Researcher: The target is the exodeoxyribonuclease VII small subunit from Synechococcales.

Target sequence: MADSKPKRKAKAAGGNASPEPQWLQEVELLSYRDAQTALELTLAHLQSSELEVEEMAGLYRRAEAYANRCERVLETVEQEVIEWSA

Starting minibinder: VAAARRGRRLTSAERRRLLEELAREIRAAARRGERPSERVKEALLDLLEELAERPEDESPEQREMLKEVLRNFVKLEMTMRIKRAAEEILQ

Predicted complex (target, then binder):
Amino acid sequence: MADSKPKRKAKAAGGNASPEPQWLQEVELLSYRDAQTALELTLAHLQSSELEVEEMAGLYRRAEAYANRCERVLETVEQEVIEWSA
Amino acid sequence: VAAARRGRRLTSAERRRLLEELAREIRAAARRGERPSERVKEALLDLLEELAERPEDESPEQREMLKEVLRNFVKLEMTMRIKRAAEEILQ
């Protein structure tokens, strides 16, 4: 745990506090199943009627990141399937 | 001129009409199983920027309309993106 670089986002303290978006780095490590689950949870959270618009914008960004990850994993699998079924 | 705004805000009537149009377009896309258009996304992001700059210009009704449009947009967009990507893998 040597990293001590404090790069704060301009976002409220309710989000990630890492200088670089640490949650985005963690998204890159998710399996397809975990990313899909995170997306579903984020979409379910968006259904809450108690959210402020700012919170909804943040959830939109998260949902987009999870969907992007799902797509990248699927593209990788598609290439592997093509290679194996040749 | 970082924003796509014309240097002036929408009137309340214009904003209401836009929100109603966006809701209709999202509903129509959902019926066809299609992703919302890029125009819908851009308009929604513009409305979010206006709310962030001048929250007092929004009526409570329009904020609820915006929330509902955003909710439906994100669900449809993300669901269709994943469905299409999975279909490309085929079976």
């Amino acid at each position: 745990m040597a990293d001590s670089k404090p790069k704060r986002k301009a976002k409220a303290a309710g989000g990630n506090a890492s200088p670089e978006p640490q949650w985005l780095q963690e998204v890159e490590l998710l399996s397809y199943r975990d990313a899909q689950t995170a997306l579903e949870l984020t979409l379910a959270h968006l259904q809450s009627s108690e959210l402020e618009v700012e919170e909804m914008a943040g959830l939109y960004r998260r949902a987009e990141a999870y969907a992007n990850r799902c797509e990248r994993v699927l593209e990788t699998v598609e290439q592997e399937v093509i290679e194996w079924s040749a | 001129v970082a924003a796509a705004r014309r240097g002036r805000r929408l009137t309340s009537a214009e904003r209401r009409r836009l929100l109603e149009e966006l809701a209709r377009e999202i509903r129509a896309a959902a019926r066809r199983g299609e992703r919302p258009s890029e125009r819908v996304k851009e308009a929604l992001l513009d409305l979010l920027e206006e709310l962030a700059e001048r929250p007092e210009d929004e009526s409570p009704e329009q904020r609820e309309m915006l929330k509902e449009v955003l909710r439906n947009f994100v669900k449809l967009e993300m669901t269709m993106r994943i469905k299409r990507a999975a279909e490309e893998i085929l079976q």

Modeller: All structures and effects of edits here are inferred from computed predictions, not measured.

Researcher: Take R71Q+M78V. Binder R71 hydrogen-bonds to the target backbone at L46 and S48 and touches L46 and Q47, while M78 lies against target L39, Y60, A63 and E64. Is the pair predicted to favour binding?

Modeller: No, it is unfavourable, so the start remains the incumbent. No reliable arrangement of the complex emerges. Both side chains shorten and may lose reach, but neither can be singled out.

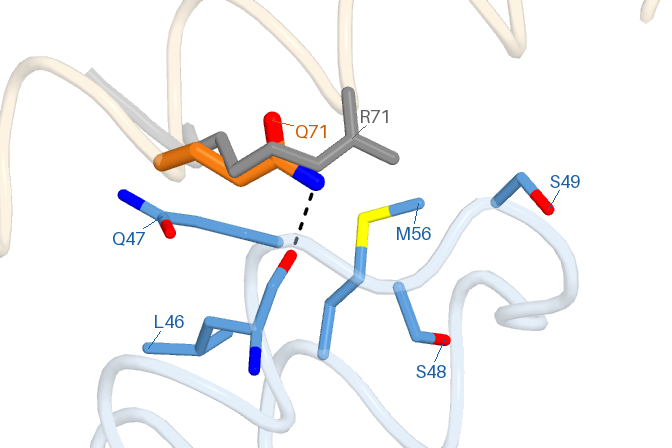
R71Q near target L46, Q47 and S48, with the old side chain gray, the new one orange and target residues blue. Throughout, dashed lines are the polar contacts of just the one model drawn; the text follows the consensus of the predictions, so the two can differ.

Researcher: Binder I82 rests against target A67 and C70. Does I82F retain less predicted affinity than the incumbent?

Modeller: Yes, it retains less. The binder's placement is uncertain, though a rigid ring may simply fit this spot poorly.

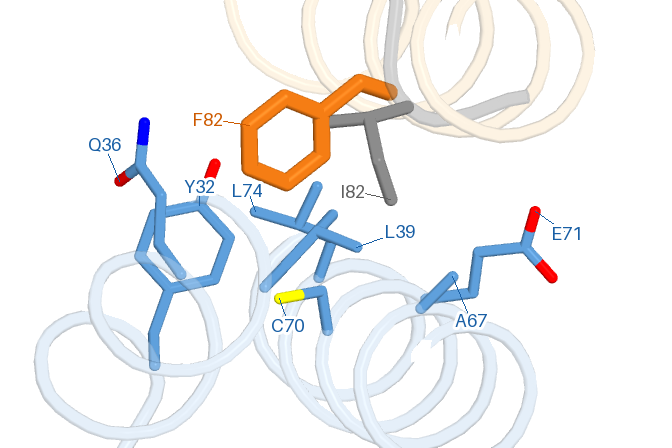
I82F among target Y32, A67, C70 and L74.

Researcher: In A52E+I89V, binder A52 has no consistent contact and I89 touches target L74 and E78. Is this variant expected to hold on as well as before?

Modeller: Yes, and even better, so it becomes the incumbent. E52 grazes target E54, V89 keeps isoleucine's partners, and binder R63 now meets target V53. These small shifts don't reveal which edit helps.

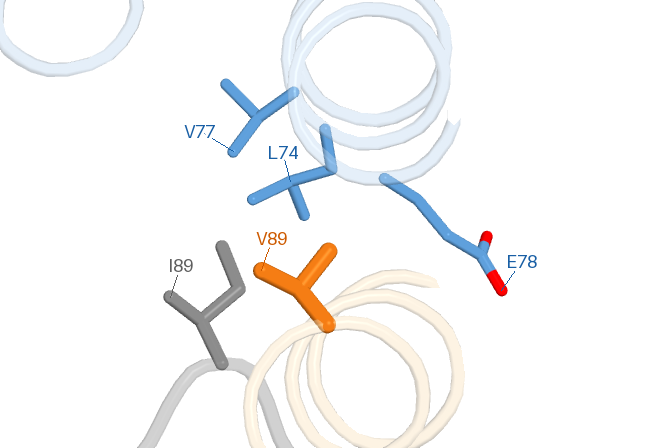
I89V beside target L74, V77 and E78.

Researcher: M78A+R81E changes the methionine lying by target L39 and Y60, plus binder R81, which hydrogen-bonds to target N68 and forms a salt bridge with E71. Does predicted affinity go up or down?

Modeller: Far down, with no dependable pose. Alanine probably leaves a gap, and glutamate may repel target E71, but their effects aren't separated.

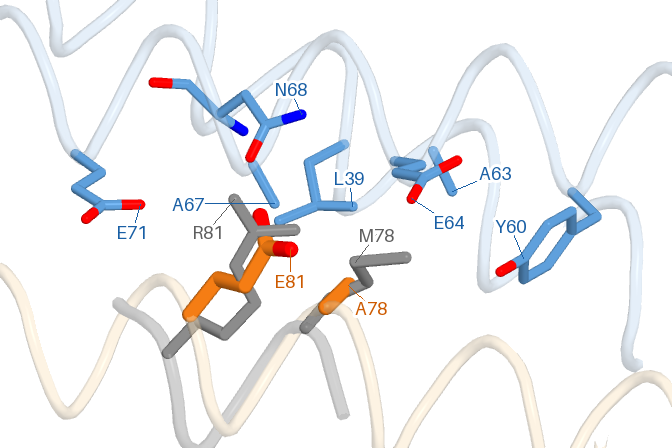
M78A+R81E with target L39, Y60, N68 and E71.

Researcher: M78L alone puts another hydrophobic residue where methionine meets target L39, Y60, A63 and E64. Is that favourable for modelled binding?

Modeller: No, strongly unfavourable. Leucine keeps target L39, A63 and E64 and adds A67, but loses Y60. I infer that methionine's longer, unbranched chain spans this patch in a way leucine cannot.

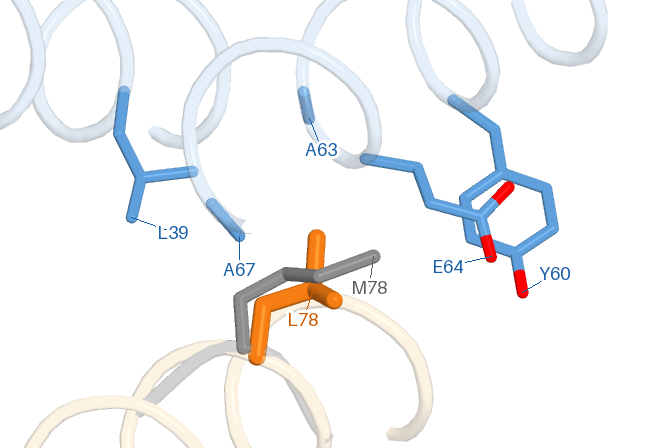
M78L among target L39, Y60, A63, E64 and A67.

Researcher: L45V+M78L combines that edit with shortening binder L45, which also touches target Y60. Is less affinity predicted than for the incumbent?

Modeller: Yes, much less. L78 again misses target Y60, and V45 has no lasting contact. M78L is very costly alone, so this says little about L45V.

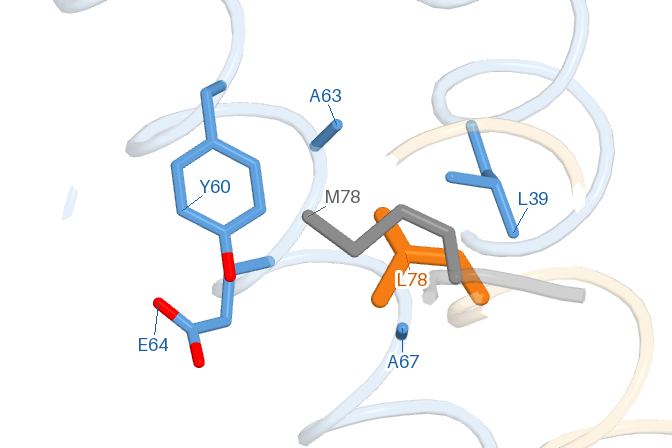
M78L in the L45V+M78L variant, with target L39, Y60 and E64.

Researcher: R81Y+E88R replaces the arginine bonded to target N68 and E71, along with binder E88, which sits near the similarly charged target E78. Does the modelled binder still hold on as well?

Modeller: No, far less well, and it cannot be placed with confidence. Tyrosine cannot form the salt bridge, a plausible cause, though this pair alone doesn't establish it.

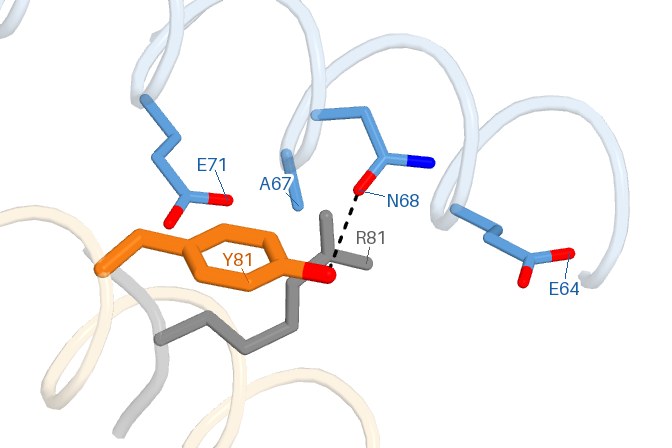
R81Y near target E64, A67, N68 and E71.

Researcher: In L51A+E88R, binder L51 has no stable contact in the incumbent, and E88 again faces target E78. Which way does predicted affinity move?

Modeller: Up, and both edits join the incumbent. A51 brushes target V53, and R88 makes faint contact with target E78. Relief of charge repulsion is a reasonable explanation, although L51A may contribute. It also suggests that R81Y is the liability in the previous variant.

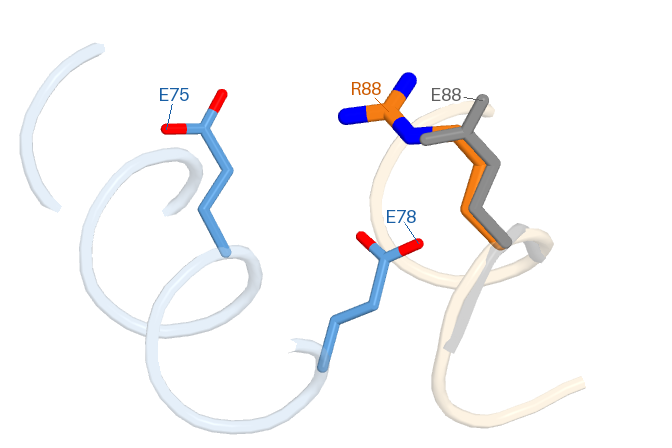
E88R beside target E75 and E78.

Researcher: Binder R71 still bonds to the target backbone at L46 and S48, and contacts L46, Q47 and M56. Is R71F a favourable edit in the predictions?

Modeller: Yes, and it is carried forward. F71 gives up those hydrogen bonds and lies against target L43, L46 and Q47. Binder L48 gains target M56 and Y60, and binder P55 gains target E54, while binder K67 loses its backbone bond to target L51 and its contacts with target E52 and V53. Covering the target's leucines with a ring, together with these shifts, apparently outweighs the lost bonds.

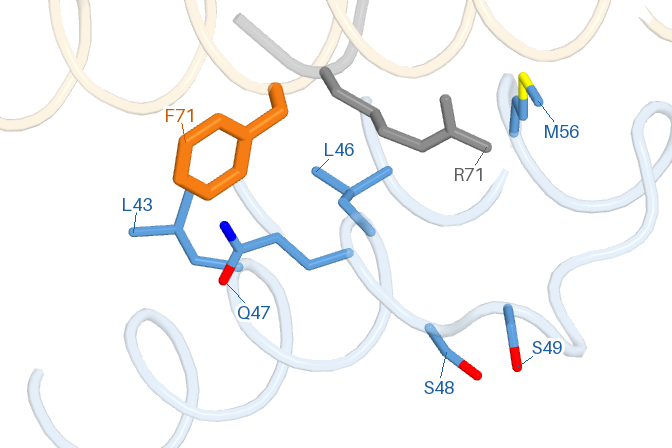
R71F with target L43, L46, Q47 and S48.

Researcher: L45V alone trims the binder leucine touching target Y60. Does it retain less computed affinity than the incumbent?

Modeller: No, about the same, so the incumbent keeps L45. Here valine still reaches target Y60, and binder V74 adds target A63. The position seems to tolerate a smaller side chain.

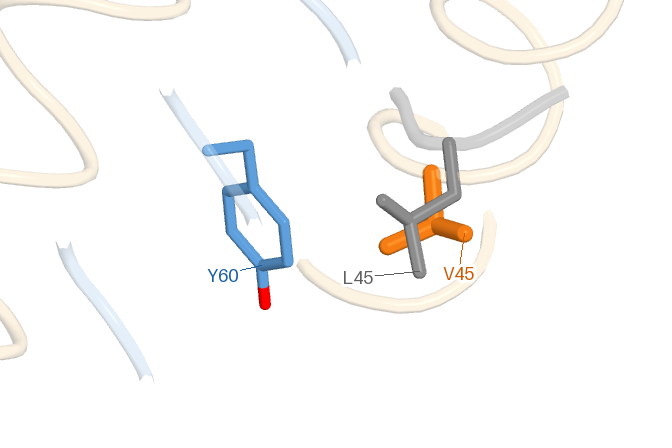
L45V beside target Y60.

Researcher: For I82V+V89R, binder I82 now contacts target Y32, A67 and C70, and V89 contacts target L74 and E78. Is the predicted hold as good as before?

Modeller: No, it is weaker. V82 keeps the same partners, but R89 moves to target V77. Binder A85 loses target L74, and binder R88 loses the salt bridge it now makes with target E78. Disruption around the helix end may explain it, though a looser fit at 82 could matter too.

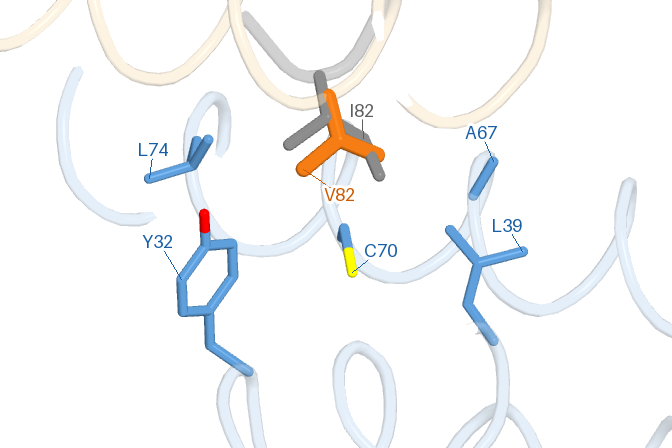
I82V among target Y32, A67 and C70.

Researcher: I82L+A85K changes that same isoleucine and binder A85, which sits against target L74. Does this push modelled affinity up or down?

Modeller: Sharply down. L82 touches target C70 and E71 but leaves Y32 and A67. K85 meets target E71 and L74 and forms a salt bridge with E75. Farther away, binder L48 loses target Y60, and binder E52 loses a salt bridge to target R61. The pair may shift how the helices sit, at a cost the new charge pairing cannot repay.

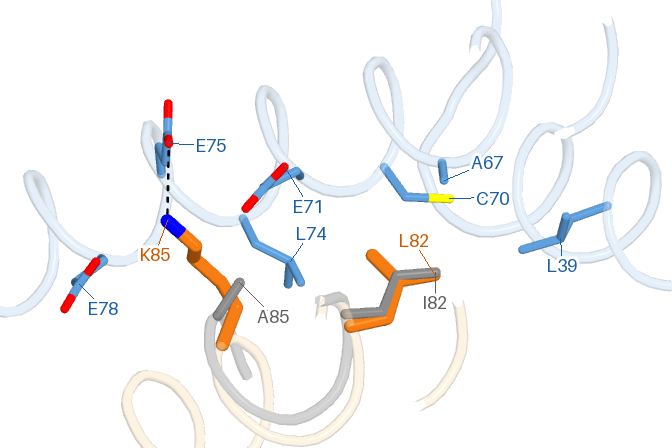
I82L+A85K with target A67, C70, E71, L74 and E75.

Researcher: R81M alone replaces the arginine paired with target N68 and E71. Is it expected to favour binding?

Modeller: No, it is unfavourable. Methionine rests against target A67 and E71 but makes neither the hydrogen bond nor the salt bridge. That suggests arginine's charged tip matters beyond the packing of its long chain.

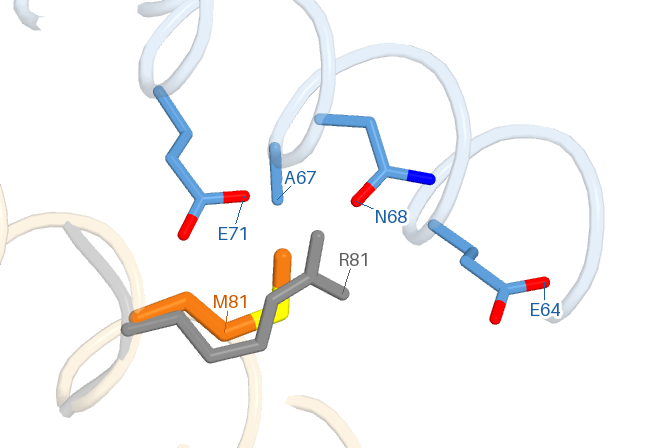
R81M near target A67, N68 and E71.

Researcher: In P55E+K67Y, binder loop residue P55 touches target E54, while K67 touches target L46, L51 and M56 and bonds to the backbone of S48. Is less affinity retained in the prediction?

Modeller: Yes, far less. E55 has no persistent contact, and Y67 keeps lysine's partners except target L46. Binder A51 and E52 gain target V53, and binder K75 gains target L43. However, binder L48, E52 and E58 lose target Y60, R61 and V53, respectively. A looser loop or the bulky ring could be rearranging this end of the interface.

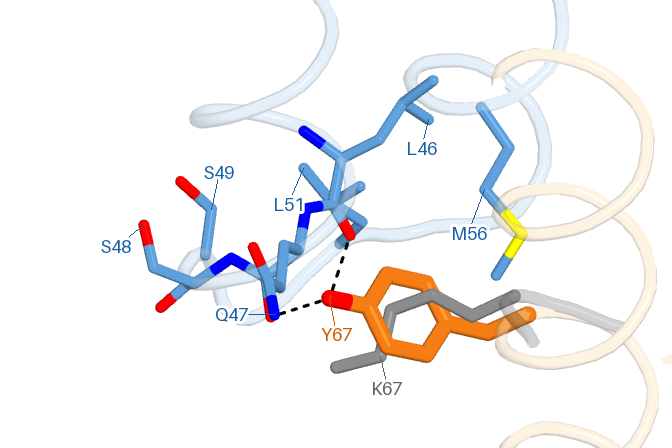
K67Y with target L46, S48, L51 and M56.

Researcher: L45E puts a charge where the binder's leucine meets target Y60. Is the variant predicted to hold on as well?

Modeller: Yes, about as well, and the incumbent stays. E45 touches and hydrogen-bonds to target Y60 but sits near the negative target E64, so the effects may cancel. Binder V74 gains target A63, while binder K67 loses target L46.

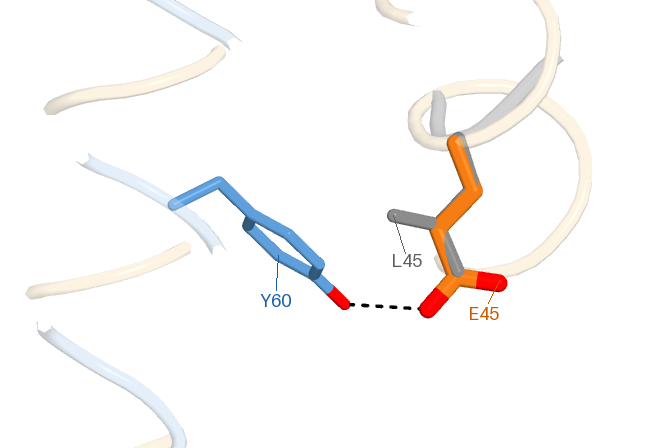
L45E beside target Y60, with the old binder laid onto the new pose.

Researcher: R81A+R88Q replaces the binder arginines that form salt bridges with target E71 and E78. Does computed affinity rise or fall?

Modeller: It falls steeply, leaving no trustworthy pose. Removing positive charge opposite this acidic stretch is the likely cause, consistent with R81M, though each edit's share is unknown.

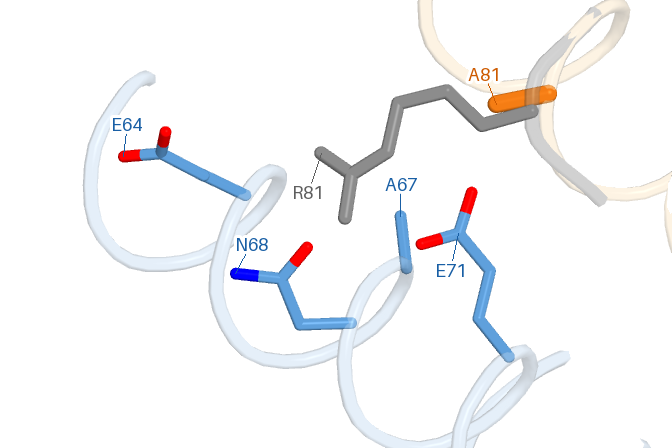
R81A near target E64, A67, N68 and E71.

Researcher: In F71T+V74W, binder F71 covers target L43, L46 and Q47, and V74 sits against target L43, L46 and Y60. Do the predictions favour this pair?

Modeller: No, it is strongly unfavourable, and the binding geometry is unresolved. Threonine may uncover the target's leucines, and tryptophan may be too large for valine's space.

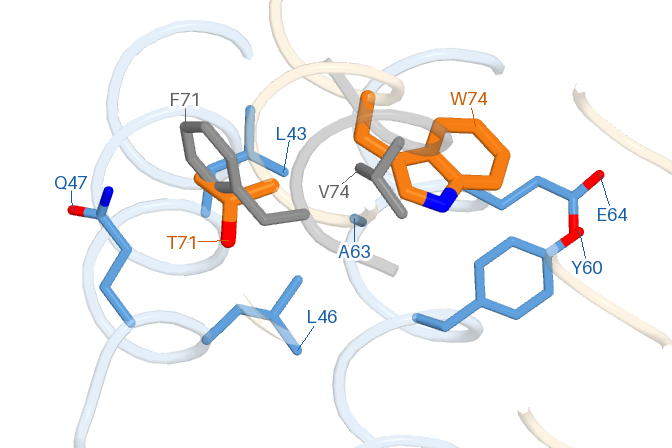
F71T+V74W with target L43, L46, Q47 and Y60.

Researcher: Which design ranks best overall?

Modeller: The incumbent carrying L51A+A52E+R71F+E88R+I89V. It is predicted to bind far better than the start, with a confidently modelled interface.

Final sequence: VAAARRGRRLTSAERRRLLEELAREIRAAARRGERPSERVKEALLDLLEEAEERPEDESPEQREMLKEVLFNFVKLEMTMRIKRAAERVLQ

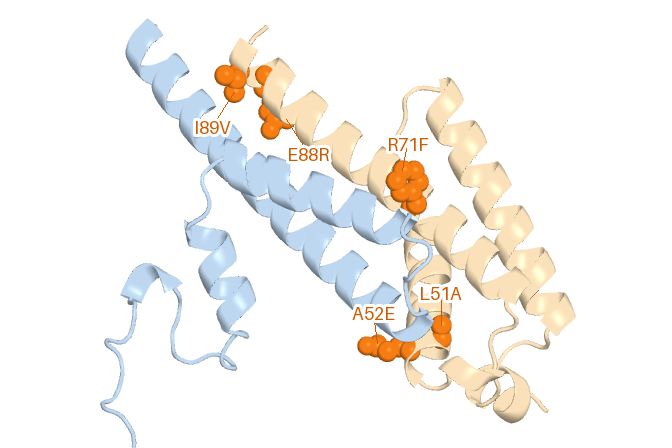
The whole final complex, with the target pale blue, the binder pale orange and side chains that differ from the start as orange spheres.

Researcher: What does this target want from a binder?

Modeller: The predictions favour a hydrophobic face along the binder's fourth helix. That means an aromatic F71 and a compact V74 against target L43 and L46, a flexible M78 spanning target L39 and Y60, and I82 against target Y32, A67 and C70. Binder L48, L70 and F73 add cover around target Y60. Single edits support the choices at 71, 78 and 82, while V74 is changed only in a pair.

Beside that face, they favour positive charge: R81 for target N68 and E71, and probably R88 for target E78. Small nonpolar residues at binder 85 and 89 appear to suit target L74. Binder position 45 is permissive, accepting leucine, valine or glutamate.

They argue against treating hydrophobic residues as interchangeable at 78 or 82, and against removing the charge at 81. With less certainty, because the edits come paired, they also discourage long charged residues at 85 or 89, a bulky ring at 74, small or polar replacements for F71, and replacing P55 and K67 together.